User: The target is a WXG100 family type VII secretion target from Streptomyces.

Target sequence: MAGDGMKGADTSQLRTLSKTFGHQHTNLHELITALNNATKTSPSYWKGPRADRFRDDWEELRPTLSKFVDSLERARKETNSAAEANDQING

Starting minibinder: MDDGSDEEPRLFAELFIQLMEELIEIPKNNGSPMAEELFHKMMKLVIRYFGPEIARKVYDRISERFEEERKKYEEE

Folding the sequences together gives this model.
């Protein structure tokens, strides 16, 4: 019977996946934060119509990136909750 | 002497490349329309604002992945 090994592996796989989503969320959040900060300070040294258009285009993209980053945090929570439910059922 | 200004565009470009590399490194989300939409939008910004050298770097990374998949398919 592979049930005990499979049950333990399923829970461990869910927790590993949850940690992966967490790392991806953290990495992307840090990069988006760094880009946003660099963009906010750029008017002091990067000027002109081209620079203004970049800043506008970045602000247009930013909500979609934020939604994706939020979706990674939700995935982290959902996979963690599934692992906890497995532990309670399989004991 | 046109120093200082070049460093800031390079910072933006490097951050964009890192972010796009993170998007590519999420293979379990390949079916996600949001990841595909983000990648497409970011590539447009790279082409428009950071020029062909940086766009080529991103394109080469993606093409390498596609060529690996195509080789697997062709060798079946």
């Amino acid at each position: 019977m592979a049930g005990d090994g499979m049950k333990g592996a399923d829970t461990s796989q869910l927790r590993t996946l949850s940690k992966t989503f967490g790392h991806q969320h953290t990495n992307l959040h840090e990069l988006i934060t760094a880009l946003n900060n660099a963009t906010k300070t750029s008017p002091s040294y990067w000027k002109g119509p081209r620079a203004d258009r970049f800043r506008d285009d970045w602000e247009e993209l930013r909500p979609t990136l934020s939604k994706f980053v939020d979706s990674l945090e939700r995935a982290r929570k959902e996979t963690n909750s599934a692992a906890e439910a497995n532990d309670q059922i399989n004991g | 002497m046109d120093d200082g200004s070049d460093e800031e565009p390079r910072l933006f470009a490097e951050l964009f490349i890192q972010l796009m590399e993170e998007l590519i490194e999420i293979p379990k989300n390949n079916g996600s329309p949001m990841a595909e939409e983000l990648f497409h939008k970011m590539m447009k910004l790279v082409i428009r604002y950071f020029g062909p050298e940086i766009a080529r770097k991103v394109y080469d990374r993606i093409s390498e992945r596609f060529e690996e998949e195509r080789k697997k398919y062709e060798e079946e």

Expert: All structures and outcomes here come from computation, and none has been measured experimentally.

User: What happens when the binder has isoleucine in place of Leu15, threonine in place of Gln18, glutamine in place of Leu19 and phenylalanine in place of Met34?

Expert: Predicted affinity falls sharply, and the mutant has no reliable placement on the target. Leu19, in the binder's first helix, sits against target Leu28, Leu31 and Leu65. Polar glutamine probably suits that greasy patch poorly, though the other substitutions may contribute. The starting sequence remains the working design.

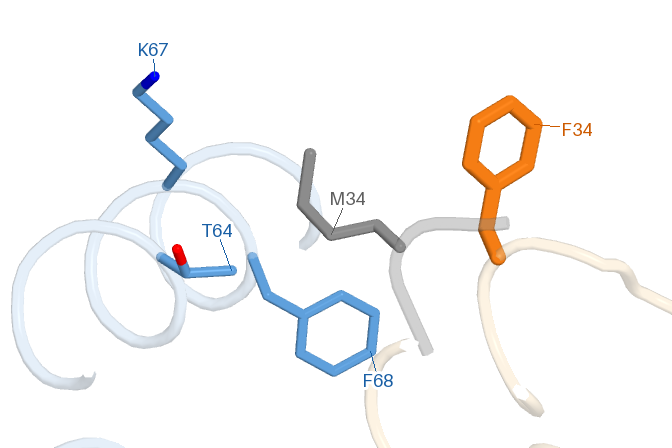
Phenylalanine in place of Met34, overlaid on the earlier pose near Thr64, Lys67 and Phe68, with the old side chain gray, the new orange and target residues blue. The close-ups each come from a single predicted structure, whose polar contacts are dashed; some don't hold up in repeat predictions, and the text doesn't count them.

User: What about isoleucine in place of Leu19?

Expert: This mutant comes out ahead in the prediction and becomes the working design. Isoleucine keeps target Leu28 and Leu31 but leaves Leu65, while binder Phe12 gains target Leu35. Its branched shape may seat the helix better, although the contacts alone don't explain the gain.

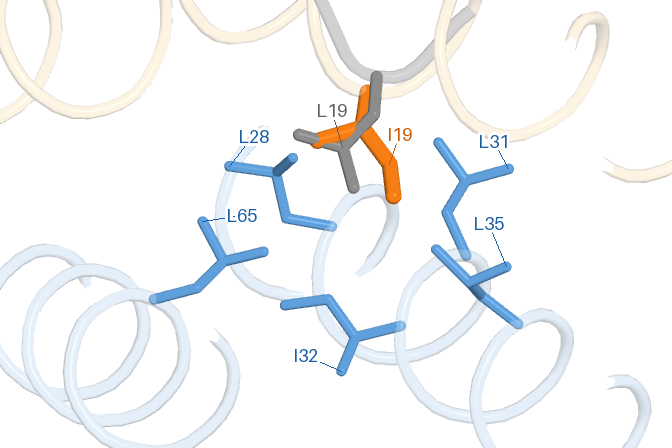
Isoleucine in place of Leu19, with target Leu28, Leu31 and Leu65.

User: And isoleucine in place of Lys41?

Expert: That is a large predicted loss, so it is dropped. Lys41, in the second helix, rests on target Leu61, whereas the mutant finds no convincing pose. Lysine's flexible chain can cover a leucine while leaving its charge in water, which short, branched isoleucine may be unable to mimic.

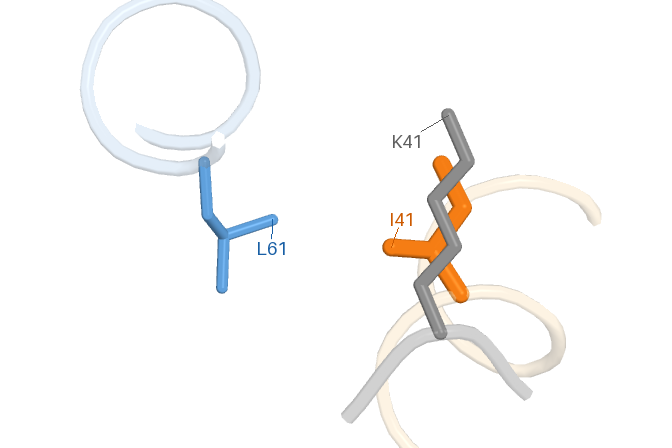
Isoleucine in place of Lys41, with target Leu61.

User: How does tyrosine in place of Leu15 fare?

Expert: Computed binding barely moves, and leucine stays. Both side chains lie against target Ala34 and Leu35, suggesting that this first-helix position has room for a ring but gains little from one.

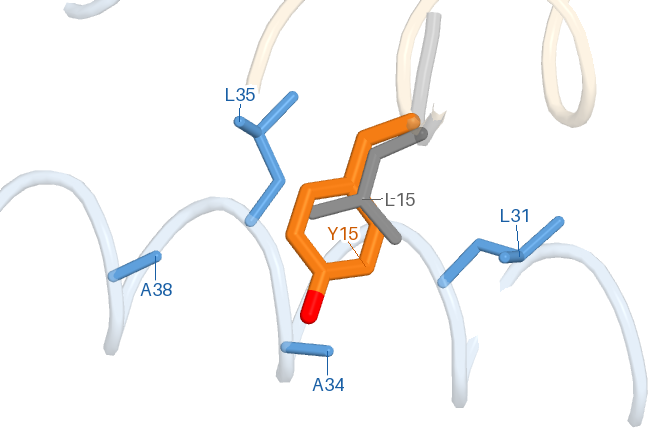
Tyrosine in place of Leu15, with target Ala34 and Leu35.

User: Take phenylalanine in place of Asp2, leucine in place of Asp3, phenylalanine in place of Leu38 and glutamate in place of Tyr49.

Expert: The calculation strongly disfavors this mutant, which has no dependable pose and is discarded. Binder Tyr49 nestles among target Arg50, Arg53 and Phe54 and hydrogen-bonds to Asp57. Glutamate would remove the ring and bring a like charge near that aspartate. Phenylalanine might also crowd Leu38's site on target Thr64, Leu65 and Phe68.

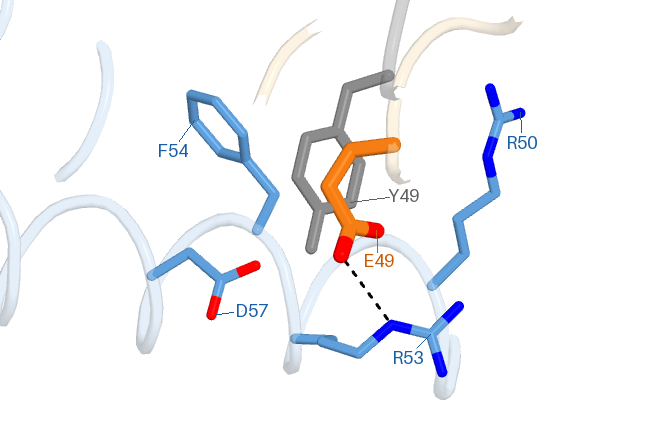
Glutamate in place of Tyr49, with target Arg50, Arg53, Phe54 and Asp57.

User: What does aspartate in place of Glu8 do?

Expert: Predicted affinity is essentially level, so the working design stands. Glu8 leans on target Tyr45, and the shorter aspartate makes no lasting contact, implying that this touch contributes little.

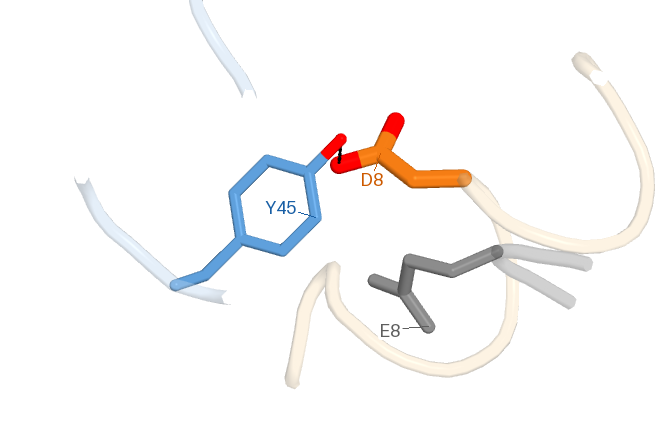
Aspartate in place of Glu8, with target Tyr45.

User: How about leucine in place of Asp3, isoleucine in place of Phe12 and valine in place of Glu22?

Expert: Computed binding goes up, and all three enter the working design. Ile12 gives up target Thr39 and Ser42 but retains the nonpolar Leu35, Ala38, Trp46 and Phe54. Val22 loses glutamate's hydrogen bond to target Asn27 and lies against Gln24 and Leu28, while Leu3 stays off the interface. Compact hydrophobic side chains may fit this face better, but the credit cannot be divided.

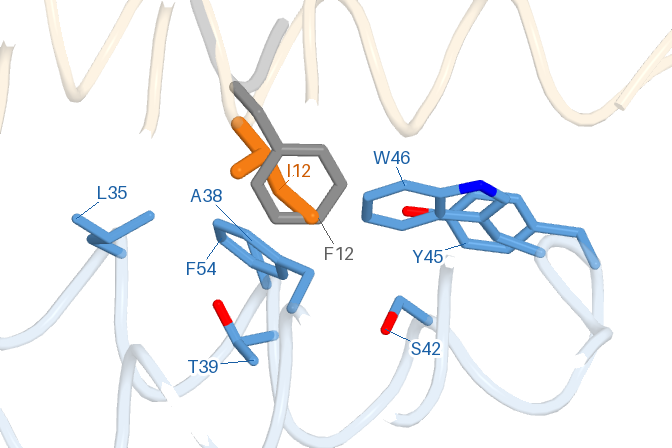
Isoleucine in place of Phe12, with target Leu35, Ala38, Trp46 and Phe54.

User: Consider lysine in place of Glu8, isoleucine in place of Pro9, threonine in place of Met34 and lysine in place of Arg48.

Expert: Together they give a predicted gain and are carried forward. Ile9 adds target Trp46 to proline's contact with Tyr45. Lys48 keeps the backbone hydrogen bond to target Arg50 and forms a salt bridge with Asp57, which arginine lacks in the preceding design. These additions may outweigh Lys8's lack of hydrogen bonds to target Tyr45 and Thr34's mere grazing of target Phe68.

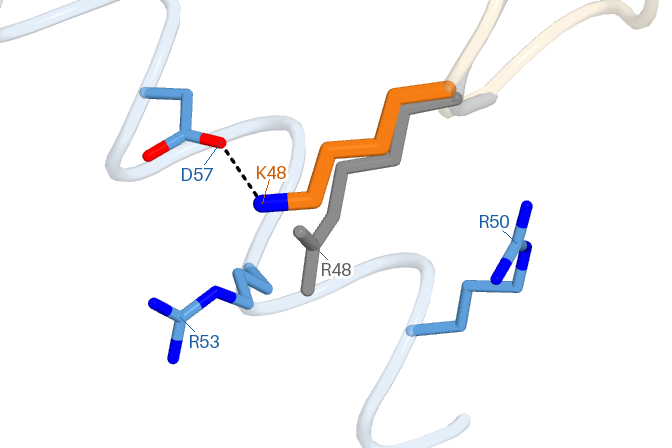
Lysine in place of Arg48, with target Arg50, Arg53 and Asp57.

User: What follows from isoleucine in place of Lys8, phenylalanine in place of Leu15 and valine in place of Thr34?

Expert: Predicted affinity falls steeply, and none is kept. Ile8 still meets target Tyr45, Phe15 adds Leu31, and Val34 settles on Phe68. However, binder Ile9, Ile12 and Pro27 lose target Tyr45, Ala38 and Leu17, respectively, hinting at a shifted fit. Since tyrosine is tolerated at position 15, ring size alone is an unconvincing explanation.

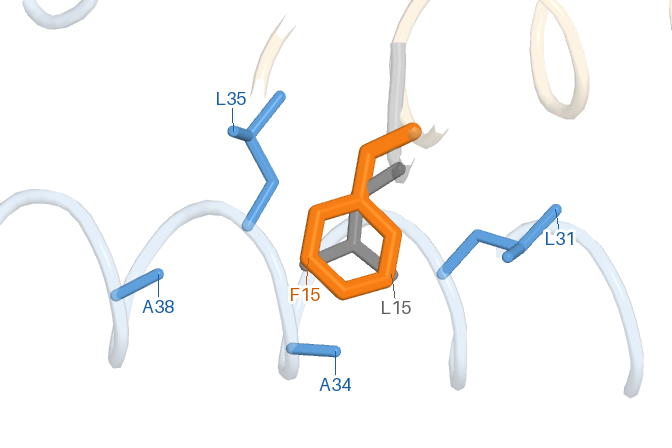
Phenylalanine in place of Leu15, with target Leu31, Ala34 and Leu35.

User: Suppose there is isoleucine in place of Lys8, phenylalanine in place of Asn29, methionine in place of Thr34 and glutamate in place of Leu38.

Expert: This mutant comes out far behind in the prediction, without a credible pose, and is set aside. Glu38 is a plausible cause, since it would bury a charge where leucine meets target Leu65 and Phe68. Phe29 also alters the binder's loop beside target Phe21.

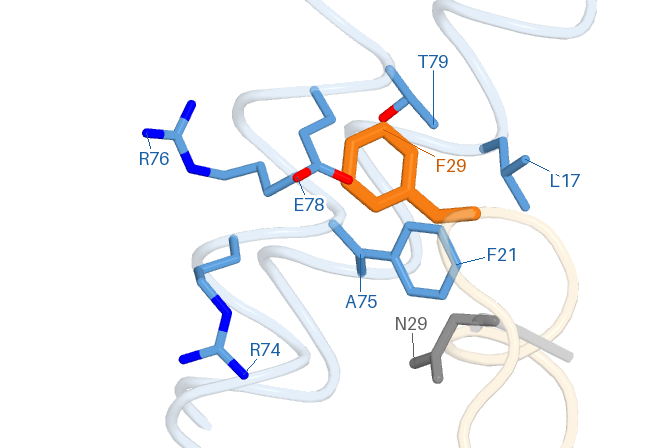
Phenylalanine in place of Asn29, overlaid on the earlier pose near target Leu17, Phe21 and Ala75.

User: And phenylalanine in place of Ile12, phenylalanine in place of Leu38 and lysine in place of Met42?

Expert: Computed binding drops heavily and the pose becomes uncertain, so the working design holds. Earlier designs accommodate Phe12, which points toward the second helix. There, Leu38 and Met42 both cover target Leu65, and a rigid ring or a charge could spoil that packing.

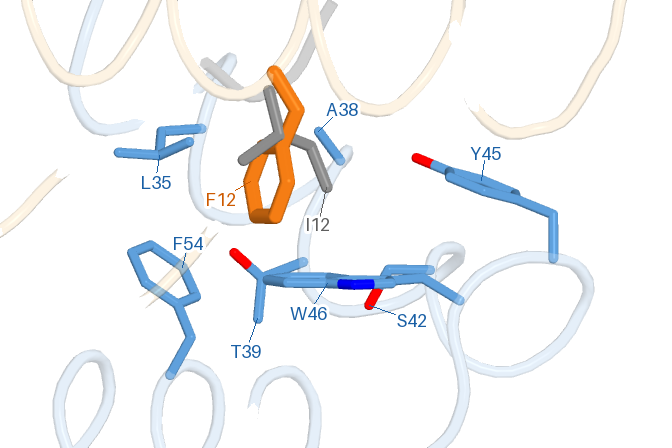
Phenylalanine in place of Ile12, with target Ala38, Trp46 and Phe54.

User: What about threonine in place of Ile12, leucine in place of Ala35 and phenylalanine in place of Leu45?

Expert: The result is a large predicted loss, and these are left behind. Polar Thr12 only skims the patch isoleucine fills and loses target Trp46. Leu35 touches target Phe68 as alanine does. Phe45 spreads from target Asp57 onto Phe54, Trp58 and Leu61, but binder Lys41 loses target Leu61 and binder Phe50 loses target Trp46. The added bulk may displace its neighbors.

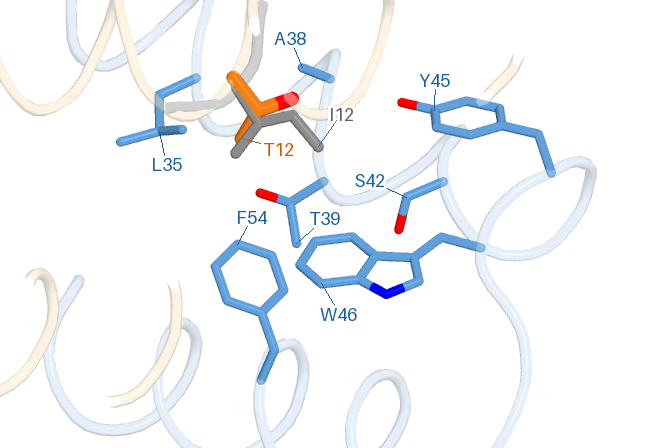
Threonine in place of Ile12, with target Ala38, Trp46 and Phe54.

User: Take glutamate in place of Ile26, alanine in place of Lys28, asparagine in place of Leu45 and leucine in place of Phe50.

Expert: The mutant is heavily disfavored by the calculation and dropped, with no trustworthy pose. Ile26, in the loop, contacts target Gln24, Phe68 and Leu72, while Phe50 meets target Trp46 and Phe54. A charge at the former and a missing ring at the latter could weaken both ends of the interface.

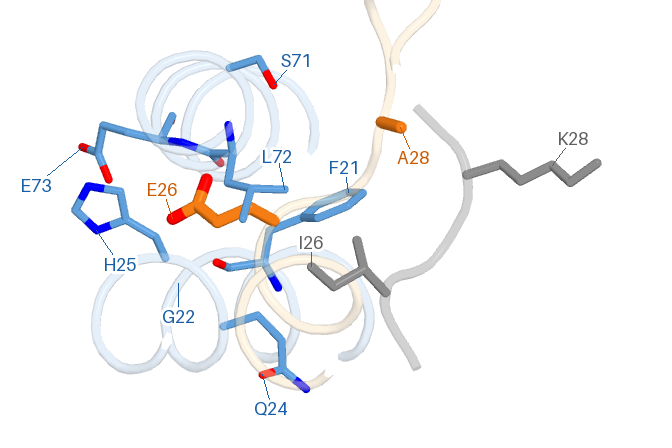
Glutamate in place of Ile26 and alanine in place of Lys28, overlaid on the earlier pose near target Phe21, Gln24 and Leu72.

User: How do glutamine in place of Ile9, leucine in place of Ile19, valine in place of Asn29 and glutamate in place of Ser32 fare?

Expert: The prediction is about even, and nothing is adopted. Gln9 keeps target Trp46 but loses Tyr45, Leu19 loses target Leu35, and Glu32 makes no persistent contact. Val29 adds target Ser71 alongside Phe21, and binder Val22 and Leu23 gain contacts, so gains and losses may cancel.

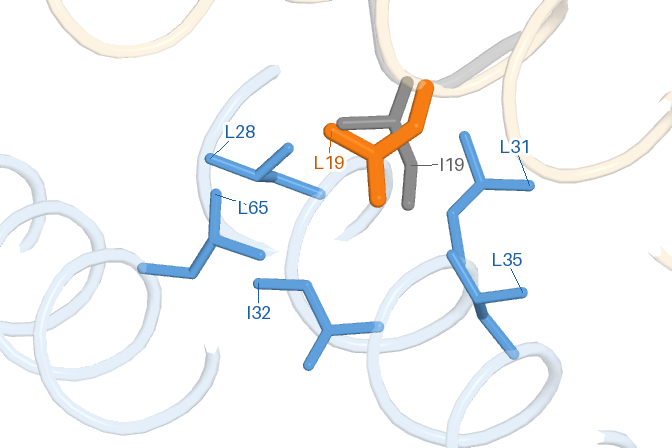
Leucine in place of Ile19, with target Leu28, Leu31, Ile32 and Leu35.

User: What happens with tryptophan in place of Ile19, tyrosine in place of Leu38, phenylalanine in place of Met42 and tryptophan in place of Lys48?

Expert: Predicted affinity plunges and no clear pose emerges, so the mutant is discarded. Ile19 already fits against target Leu28, Leu31, Ile32 and Leu35, while Leu38 and Met42 share target Leu65. Large rings probably overfill this core, and Trp48 cannot make the salt bridge to target Asp57.

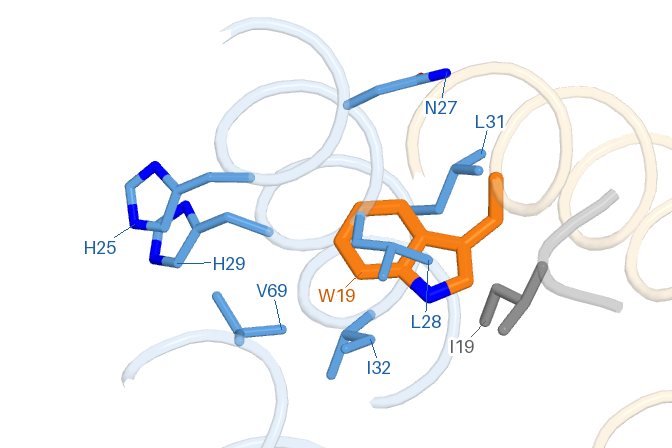
Tryptophan in place of Ile19, overlaid on the earlier pose near target Leu28, Leu31 and Ile32.

User: And isoleucine in place of Leu15, leucine in place of Val22, isoleucine in place of Leu38 and tryptophan in place of Met42?

Expert: Computed binding goes down markedly, leaving the working design unchanged. Ile15 adds target Leu31, Leu22 adds Asn27, and Ile38 keeps leucine's partners. Trp42 reaches beyond target Leu65 to Leu35, Trp58 and Leu61. Yet binder Pro27 loses target Leu17 and Thr20, and Pro33 loses target Thr64, suggesting that central bulk levers the loop away.

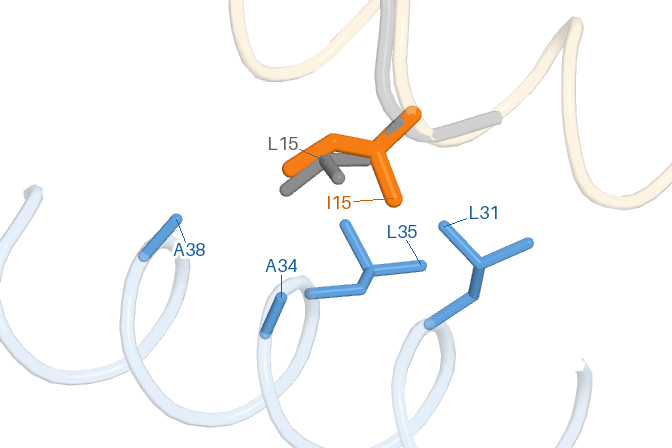
Isoleucine in place of Leu15, with target Leu31, Ala34 and Leu35.

User: Consider valine in place of Ile26, glutamate in place of Lys57, phenylalanine in place of Tyr59 and leucine in place of Glu74.

Expert: This mutant is favored by the calculation and becomes the working design. Val26 touches target Gln24, Phe68 and Leu72, just as isoleucine does. The other substitutions lie in the binder's third helix, with no sustained target contact. They might affect the fold, but the contacts leave the gain unexplained.

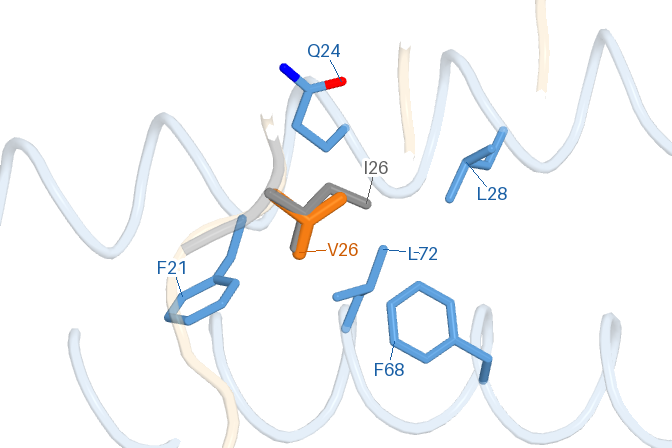
Valine in place of Ile26, with target Gln24, Phe68 and Leu72.

User: What does glycine in place of Glu75 do?

Expert: Predicted affinity holds steady, and glutamate is retained. Neither residue engages the target from the end of the third helix, and a new contact between binder Asn29 and target Phe21 brings no evident benefit.

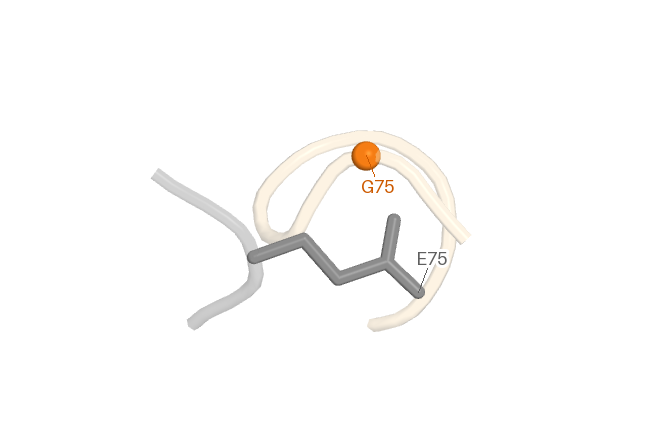
Glycine in place of Glu75, with the old binder overlaid on the new pose and no target residue close enough to draw.

User: How about threonine in place of Ser5, glycine in place of Ala35 and glutamate in place of Lys48?

Expert: There is no appreciable predicted gain or loss, so these are not kept. Thr5 sits more fully on target Tyr45, while Gly35 only brushes target Phe68. Glu48 preserves the backbone hydrogen bond to target Arg50 and switches the salt bridge from Asp57 to Arg53, so either charge apparently finds a partner.

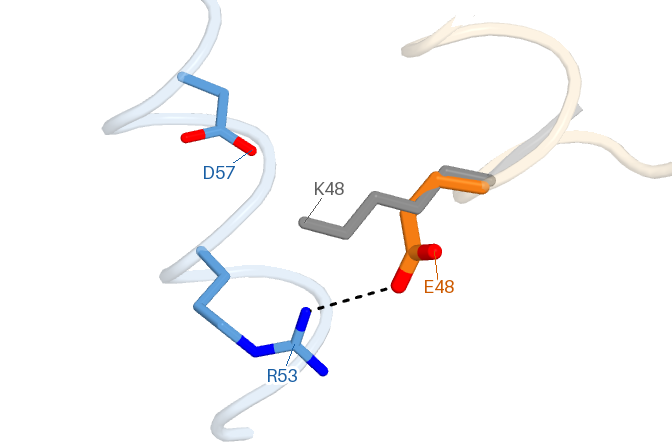
Glutamate in place of Lys48, with target Arg53 and Asp57.

User: Which design is best overall?

Expert: The working design that introduces Val26 comes out far ahead of the start in the prediction, with a confidently modelled interface.

Final sequence: MDLGSDEKIRLIAELFIQIMEVLIEVPKNNGSPTAEELFHKMMKLVIKYFGPEIAREVFDRISERFEEERKKYLEE

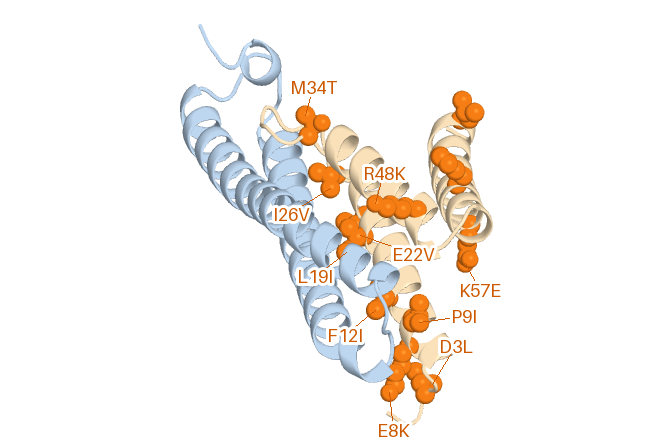
The final complex, with the target pale blue, the binder pale orange and side chains that differ from the start as orange spheres.

User: What does this target want from a binder?

Expert: The predictions favor medium-sized hydrophobic side chains along the first helix: Ile9 and Ile12 near target Trp46, Leu15 against target Leu35, Ile19 against target Leu31 and Ile32, and Val22 on target Leu28. Binder Phe16 adds a ring against target Phe54. In the loop, compact Val26 covers target Phe68 and Leu72, with Pro27 on target Phe21.

Along the second helix, the favored design has Leu38 and Met42 over target Leu65, flexible Lys41 on target Leu61, and aromatic Tyr49 and Phe50 around target Phe54, with Tyr49 hydrogen-bonding to target Asp57. Binder position 48 appears to accept either charge.

The calculation disfavors isoleucine at binder position 41. It also disfavors mutants with polar or charged side chains at positions 12, 19, 26, 38 or 42, or large rings at 19, 38, 42 or 45, although those substitutions only appear in combinations. Extra contacts at one site seem worthwhile only when the rest of the interface stays seated.